Q: The target is cytochrome c oxidase assembly factor 6 from Arthropoda: MSFPDKEKRQKCWDSRDRYWECLDKSGDQIEKCVEVRTLYETTCPSQWVKHFDRKREYLKFKERINEGYEPLDEKKNTKS

The starting antibody Fv, numbered sequentially along each chain, is: VH: QVQLQQSRAELARPGASVKMSCKASGYIDDNGLWQWVKQRPGQALEWIGYILPEMGRIKNNQKFKDKATLTADKSSSTAYMQLSSLTSDDSAVYYCARSDWRSTYWGQGTTLTVSS VL: DIVLTQSPAILSVTPGDSVSLSCRASQSIINLLHWYQQRSHESPRLLITYAKYRDSGIPSRFSGNGSGTDFTLNINSVETEDFGMYFCQQLYSVPFTFGGGTKLEIK

The predicted pose of the binder on its target:
Amino acid sequence: MSFPDKEKRQKCWDSRDRYWECLDKSGDQIEKCVEVRTLYETTCPSQWVKHFDRKREYLKFKERINEGYEPLDEKKNTKS
Amino acid sequence: QVQLQQSRAELARPGASVKMSCKASGYIDDNGLWQWVKQRPGQALEWIGYILPEMGRIKNNQKFKDKATLTADKSSSTAYMQLSSLTSDDSAVYYCARSDWRSTYWGQGTTLTVSS
Amino acid sequence: DIVLTQSPAILSVTPGDSVSLSCRASQSIINLLHWYQQRSHESPRLLITYAKYRDSGIPSRFSGNGSGTDFTLNINSVETEDFGMYFCQQLYSVPFTFGGGTKLEIK
């Protein structure tokens, strides 16, 4: 597995973030995010796309667990 | 990649307590979730509980709330499970598992035998 | 507690056969389901996360699908190393219960 150079890496992260933002705004309606998904798949190495897709599912799972805990912990930590 | 090493097999008397360990090595993200699972011979996996050390969160299967106590030591990347008031029903293989964003890794299991 | 019902309990096949293993949840668990393989005398091994994402190093003959209550693990062209137990686990709500398992055995 090779890492893209700095510029390619940043473009890949940006395209991932745009795709993730589209999913967040649409409530994971993938059909509304086809354009940003295509950019993401063409901008990032395919193995990174697989890793980030799984990472997003993991992050959603962890957020769900946190919502089941007392809100006081969330009040102290704001995360983007 | 992460490797989990569980403590050695235990032989115990009814009424005693044992404390098992599960140590993670390799590339370790501080945000991992630890789970403990029981498996009696020829039976399905039974979920005991989880500990999320980063958030200080512990959740137990209510079936095990008075049986199993889960703790962790972040500095050594080690999770622990103490089983108390042992009976023959506690004889089983106990697995730990640790999940991060890449995968879920399983330990080799610790066999507990409770006999009079 | 969420009950996961796996079927069939036993699946007897010849290497080269393609099979489907079912896991049905007593309520919707969205996509929060993992599949594990457990060979005789071994620890469980993660196959599929979140209903459909193959873990690293898992052969492409394994695939998962489903959401809500009905989930399937597919094994195309079973190989001799595939015989053993298969379990599903839901991570929707505590306790994170497992299914009873499907034993894949040689005919």

A: All structures and outcomes here are computed rather than measured, with each design judged at its predicted interface.

Q: With heavy L33W and light R54L, how does the variant compare with the starting design?

A: It is predicted to bind better, so it becomes the reference and both mutations carry forward. In CDR-H1, heavy L33 packs against target F61, and the larger tryptophan also reaches K62. In CDR-L2, light L54 gives up a backbone hydrogen bond to target R54, but neighboring light D55 gains a salt bridge to that arginine. Broader packing and less positive charge near the target's arginine may both help.

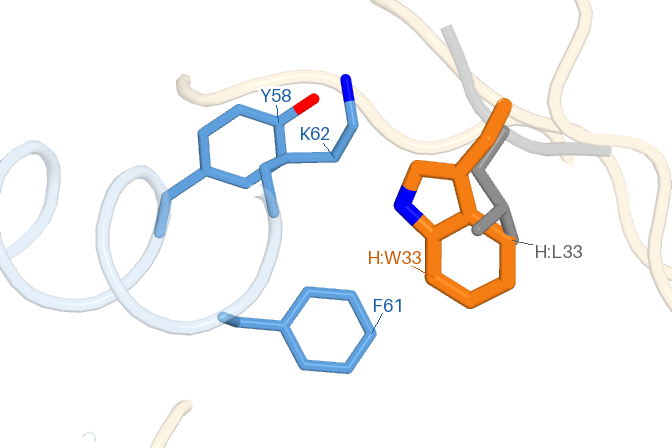
Heavy L33W near target Y58, F61 and K62, with the old binder laid onto the new pose, the old side chain gray, the new one orange and target residues blue. Only one of the repeated predictions is pictured each time, with dashes for its possible hydrogen bonds; the text goes by what most predictions agree on, which may be fewer bonds.

Q: Do light Y50V and Y92Q improve binding?

A: No, the prediction is far worse, and no reliable pose emerges. In the reference, light Y50 in CDR-L2 lies against target E57, Y58 and F61, while light Y92 in CDR-L3 rests on R64 and P71 and makes a backbone hydrogen bond to R64. Losing two broad rings probably removes too much packing surface.

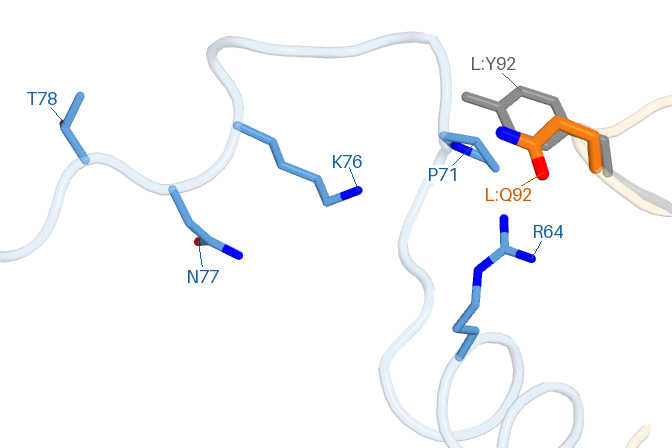
Light Y92Q with target R64, P71, K76, N77 and T78.

Q: What about heavy S99V with light N31D? Worth it?

A: Probably not; predicted binding falls sharply. Light N31 in CDR-L1 hydrogen-bonds to target E57, whereas aspartate puts a negative charge beside that glutamate. Heavy position 99 in CDR-H3 only grazes target Y58 either way, so repulsion is the likelier cause.

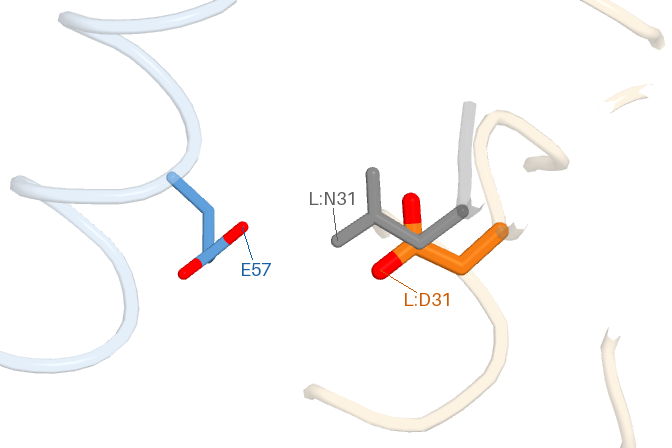
Light N31D with target E57.

Q: After heavy D100N and light Y50E, how does binding compare?

A: It is predicted to be far worse, with no dependable placement on the target. Heavy D100 has only a marginal contact with target Y58. The more obvious suspect is light Y50E, which swaps a well-packed ring for an acid near target E57.

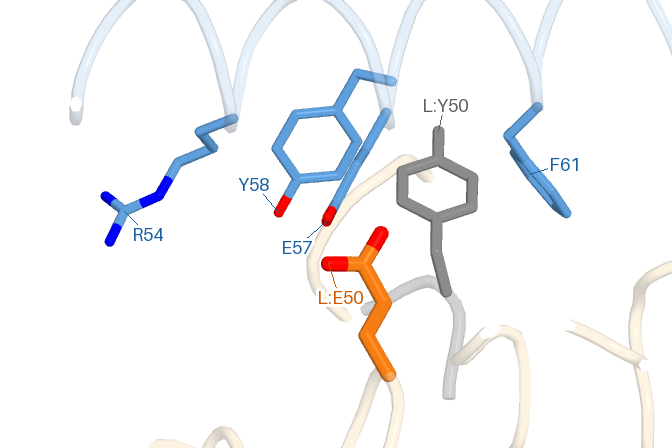
Light Y50E with target R54, E57, Y58 and F61.

Q: Do light N31R and Y53N help?

A: No, computed binding is much worse, and the pose becomes uncertain. Arginine might seem a natural partner for target E57, but it is far longer than the asparagine that hydrogen-bonds there. Meanwhile light Y53N removes a CDR-L2 ring that covers target D53, R54 and E57. Either could be responsible.

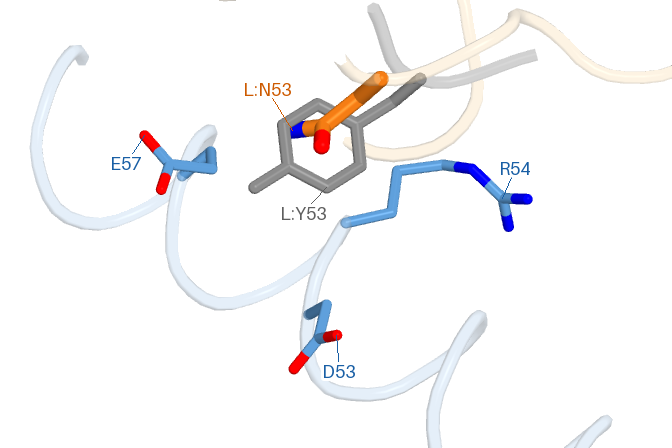
Light Y53N with target D53, R54 and E57.

Q: Are heavy W33Y and W101K worth making?

A: Probably not; a large loss is predicted. Heavy Y33 keeps target F61 but loses K62. In CDR-H3, heavy W101 packs against target H51, K55 and Y58. Lysine retains Y58 and makes a backbone hydrogen bond to target R54, but brings positive charge close to K55. The light D55 salt bridge also disappears. Repulsion and reduced packing plausibly add up.

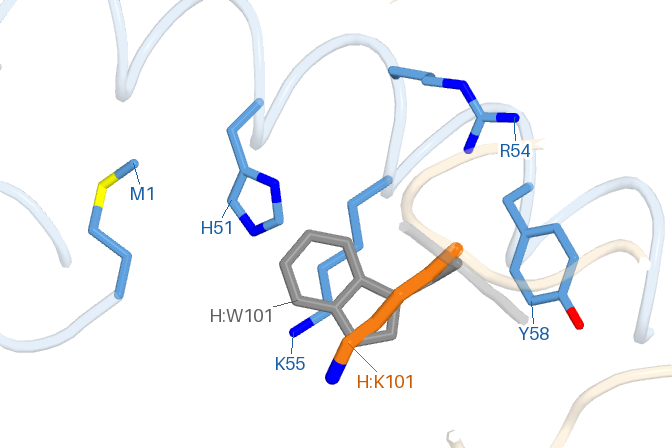
Heavy W101K with target M1, H51, R54, K55 and Y58.

Q: How does the binder fare with heavy W101E and light L91Q?

A: It is predicted to bind better, and both mutations join the new reference. Heavy E101 preserves the packing against target H51, K55 and Y58 and adds a salt bridge to K55. Light Q91 in CDR-L3 sits against target F61, as leucine does. Heavy W33 gains target Y58 and light framework T49 gains target R54, while heavy L52 loses N66. Given the lysine variant, position 101 seems to prefer a charge opposite to K55, though neither mutation appears alone.

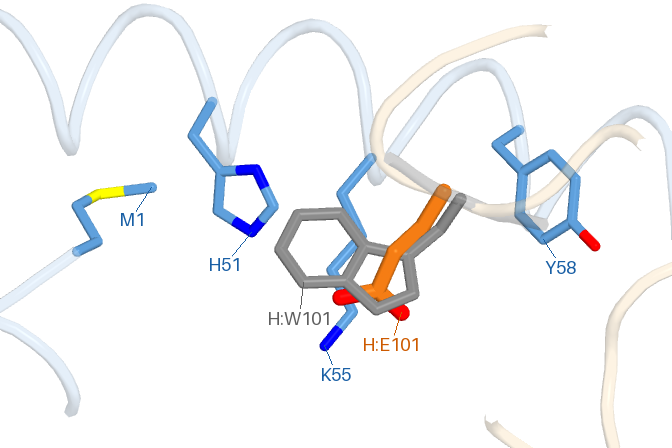
Heavy W101E with target M1, H51, K55 and Y58.

Q: Do heavy G32R and R102L improve on that?

A: No, they make predicted binding worse. Heavy R32 in CDR-H1 merely brushes target Y58 and K62. Heavy position 102 keeps its hydrogen bond to target R54, since that uses the backbone. Heavy W33 trades target Y58 for I65, and heavy L52 regains N66. These small shifts do not clearly explain the loss.

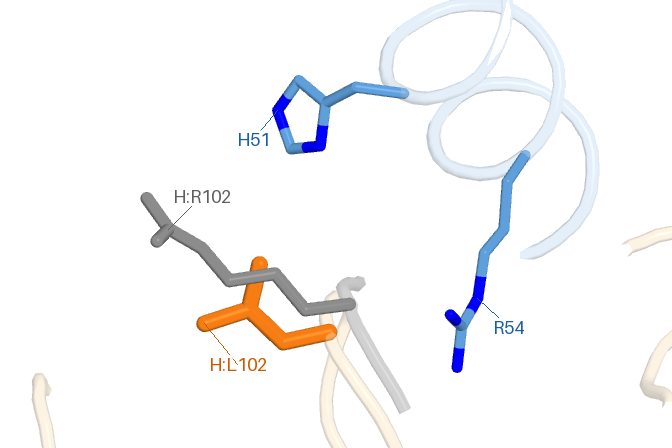
Heavy R102L with target H51 and R54.

Q: Is it worth trying light I30S with F96W?

A: Not for binding; little change is expected, so the reference stays. Light position 30 has no stable target contact, and either ring at light 96 in CDR-L3 meets target F61. Heavy W33 gains target K62 and I65, and heavy R57 gains G68. Against that, the heavy E101 salt bridge, a heavy N31 backbone hydrogen bond and heavy L52's contact with K62 go. Gains and losses appear to cancel.

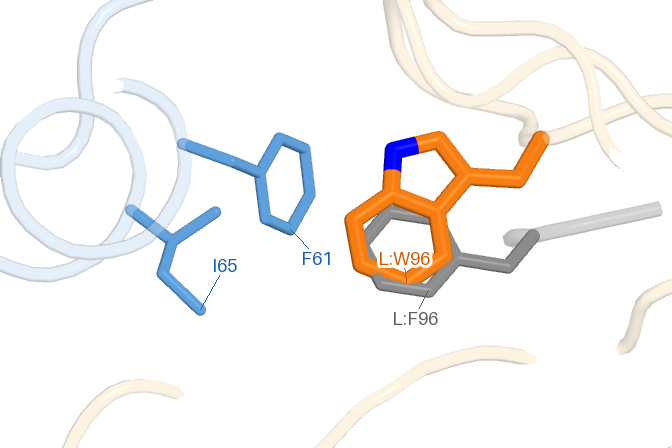
Light F96W with target F61 and I65.

Q: Following heavy E54D and R57S, how does binding compare?

A: It is predicted to be comparable, and neither is kept. Both lie in CDR-H2. The shorter aspartate still forms the salt bridge to target K62, but serine loses arginine's hydrogen bonds to the backbone of target I65 and N66. The pose shifts, and light Q91 leaves F61. Those hydrogen bonds seem dispensable, at least in this pairing.

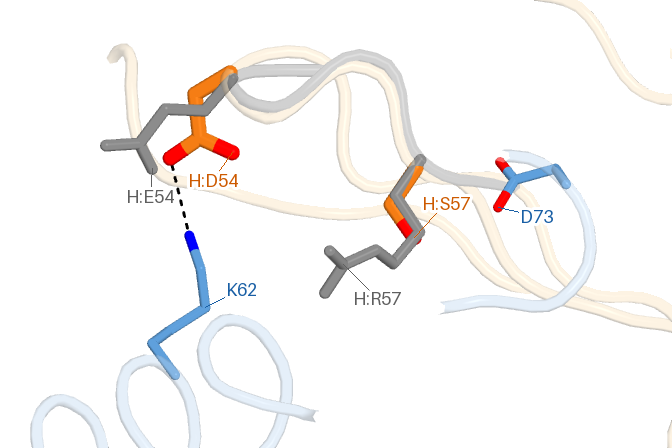
Heavy R57S and E54D with target K62 and D73, the old binder laid onto the new pose.

Q: Do heavy S103A and light P95E strengthen binding?

A: No, the modelled result is far worse. Heavy S103 in CDR-H3 only skims target R54, and neither new residue makes a lasting contact. Light L32 loses target F61, while heavy Y50 gains I65. The contacts hardly explain so large a drop; removing the proline may disturb the shape of CDR-L3.

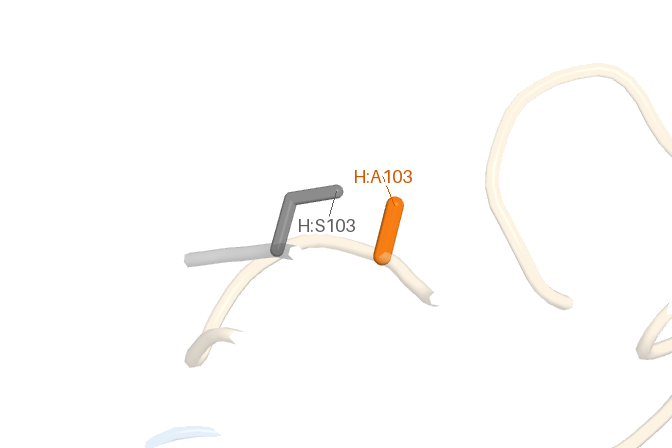
Heavy S103A, with no target residue close enough to draw.

Q: Light N31W with Y50R: worth it?

A: Probably not; predicted binding drops steeply and no convincing pose is found. Tryptophan puts bulk where a small amide hydrogen-bonds to target E57. Arginine at light 50 could in principle pair with E57, but probably cannot reproduce tyrosine's fit against Y58 and F61.

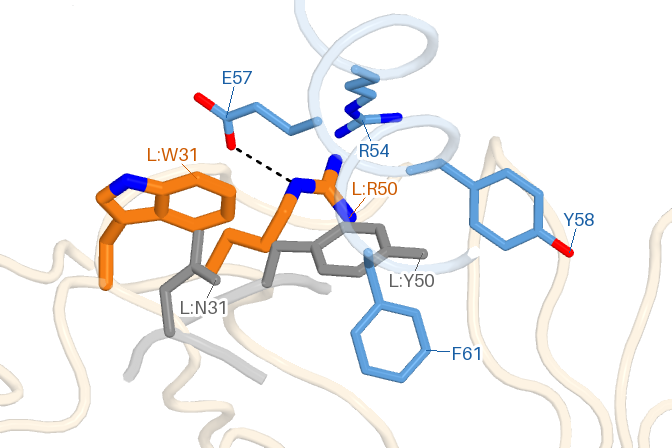
Light Y50R and N31W with target R54, E57, Y58 and F61.

Q: Where do heavy E54K and S103N leave the binder?

A: Below the reference in predicted binding. Lysine at heavy 54 loses the salt bridge to target K62 and finds no steady partner. Heavy N103 remains at the fringe of target R54, and heavy W33 loses Y58. Since the aspartate variant keeps the bridge and holds level, an acid seems useful at heavy 54, although S103N may contribute to the loss.

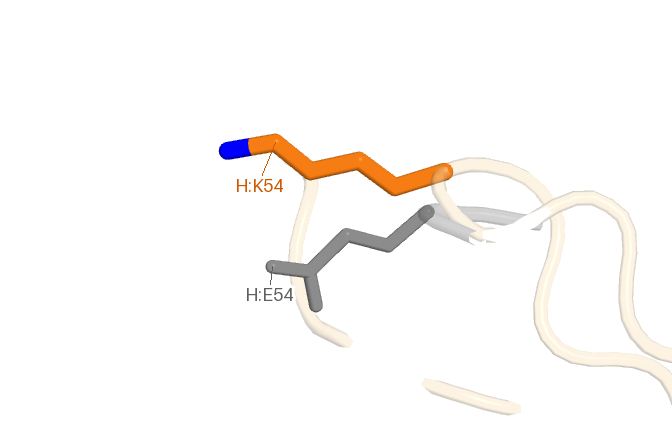
Heavy E54K, the old binder laid onto the new pose, with no target residue close enough to draw.

Q: Do heavy D100Y and light D55W improve binding?

A: No, the prediction is much worse, with no trustworthy pose. Tryptophan cannot make light D55's salt bridge to target R54. Heavy D100 hardly meets the target, yet both variants replacing it lose their pose, so it might support CDR-H3. Their accompanying mutations could equally be responsible.

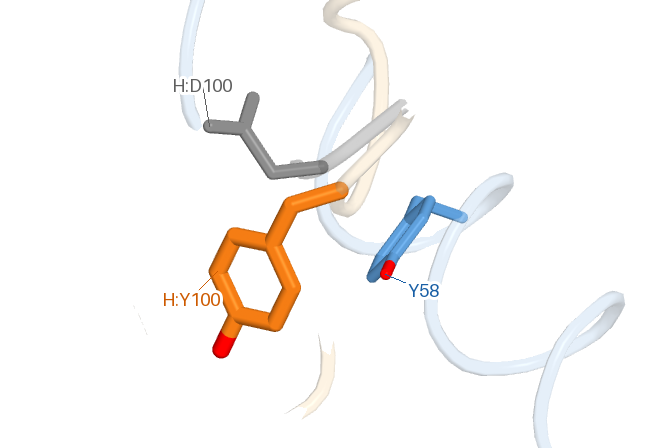
Heavy D100Y with target Y58, the variant laid onto the earlier design's pose.

Q: Would heavy R57Y with light Y50D be worthwhile?

A: Probably not; a large fall is predicted, and the binder has no settled position. Heavy R57Y removes the arginine that bonds to the target backbone at I65 and N66, but the serine variant tolerates that loss. Suspicion falls more on light Y50D, a short acid replacing a ring beside target E57, though tyrosine's bulk at heavy 57 could also matter.

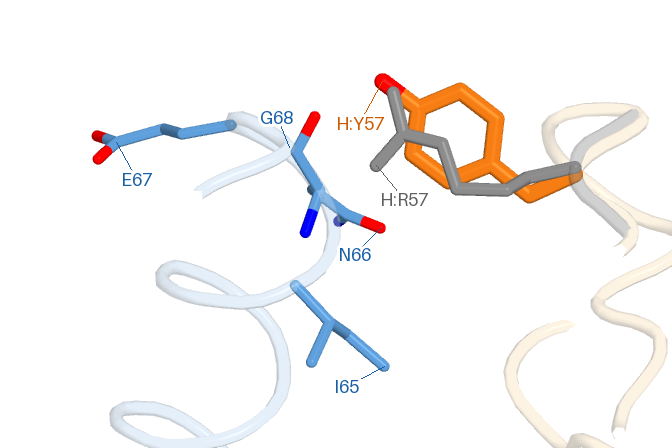
Heavy R57Y with target I65, N66, E67 and G68, the variant laid onto the earlier design's pose.

Q: With light Y50T and Y53F, how does binding compare?

A: It is predicted to be worse. Light T50 still touches target E57 but no longer reaches Y58 or F61, and light L32 also loses F61. Light F53 keeps target D53 and E57 and adds R54, so the missing ring at light 50 is the more plausible cause.

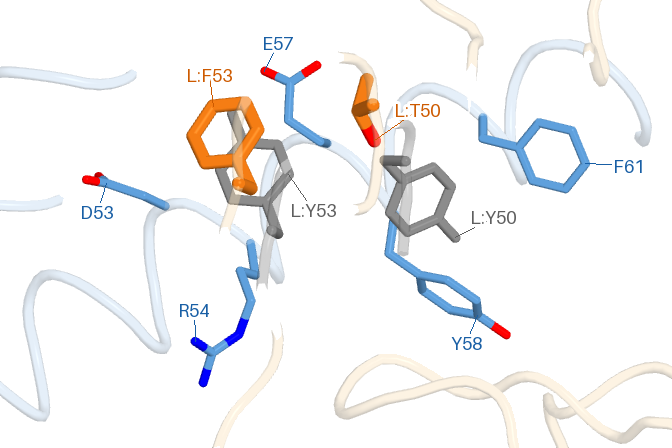
Light Y53F and Y50T with target D53, R54, E57, Y58 and F61.

Q: Do heavy Y50I and light Y50M help?

A: No, computed binding is far worse, without a credible pose. Heavy Y50 in CDR-H2 only grazes target I65, though it may support nearby loops. Methionine at light 50 is hydrophobic but flexible and lacks a flat face. Alongside the other replacements there, this suggests that the ring's shape matters.

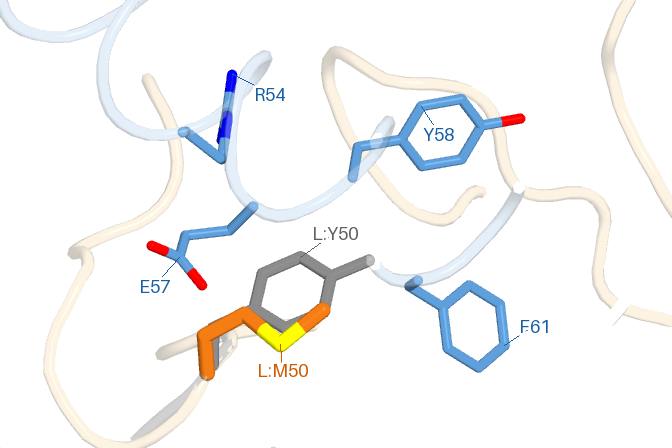
Light Y50M with target R54, E57, Y58 and F61, the variant laid onto the earlier design's pose.

Q: And heavy W33D with light D55T? Worth it?

A: Probably not; binding is predicted to fall a long way. Heavy W33 packs against target Y58 and F61, whereas aspartate scarcely reaches Y58. Light T55 loses the salt bridge to target R54. Heavy R57 also loses its bond to target I65, though heavy Y50 gains packing there. Removing both an aromatic contact and a charge pair likely explains the drop.

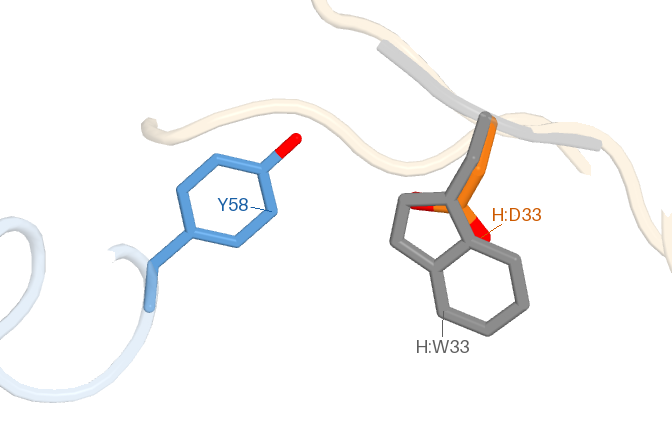
Heavy W33D with target Y58, the old binder laid onto the new pose.

Q: Which design is best overall?

A: The one carrying heavy L33W and W101E with light R54L and L91Q. It is predicted to bind far better than the start, with moderate confidence in the interface. Its sequence is: VH: QVQLQQSRAELARPGASVKMSCKASGYIDDNGWWQWVKQRPGQALEWIGYILPEMGRIKNNQKFKDKATLTADKSSSTAYMQLSSLTSDDSAVYYCARSDERSTYWGQGTTLTVSS VL: DIVLTQSPAILSVTPGDSVSLSCRASQSIINLLHWYQQRSHESPRLLITYAKYLDSGIPSRFSGNGSGTDFTLNINSVETEDFGMYFCQQQYSVPFTFGGGTKLEIK

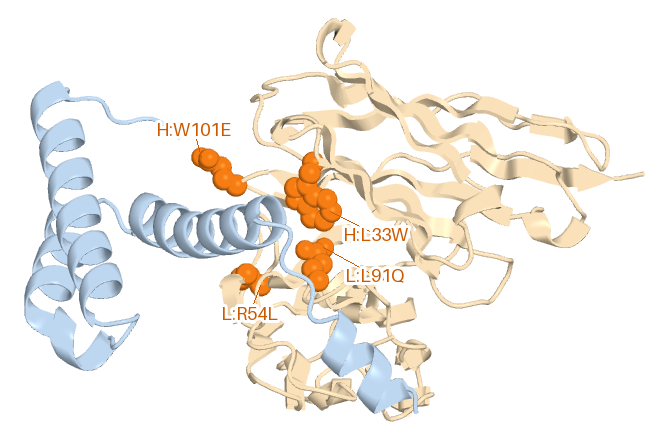
The whole final complex, with the target pale blue, the binder pale orange and side chains that differ from the start as orange spheres.

Q: What does this target want from a binder?

A: The predictions favor broad packing on the helical surface around target Y58 and F61, chiefly from tyrosine at light 50 and tryptophan at heavy 33, supported by light L32, Q91 and an aromatic at light 96. Rings at light 53 and 92 extend the cover to target D53, E57 and R64.

Around that core, they favor acids facing the target's basic residues: heavy 101 for K55, heavy 54 for K62 and light 55 for R54. Target E57 appears best served by a small neutral hydrogen-bonding partner, light N31.

They disfavor replacing light Y50, shrinking heavy W33, or putting like charges beside target E57 or K55. Even residues with little contact, such as heavy D100, heavy S103 and light P95, deserve caution. Because every variant pairs two mutations, these individual preferences remain inferences.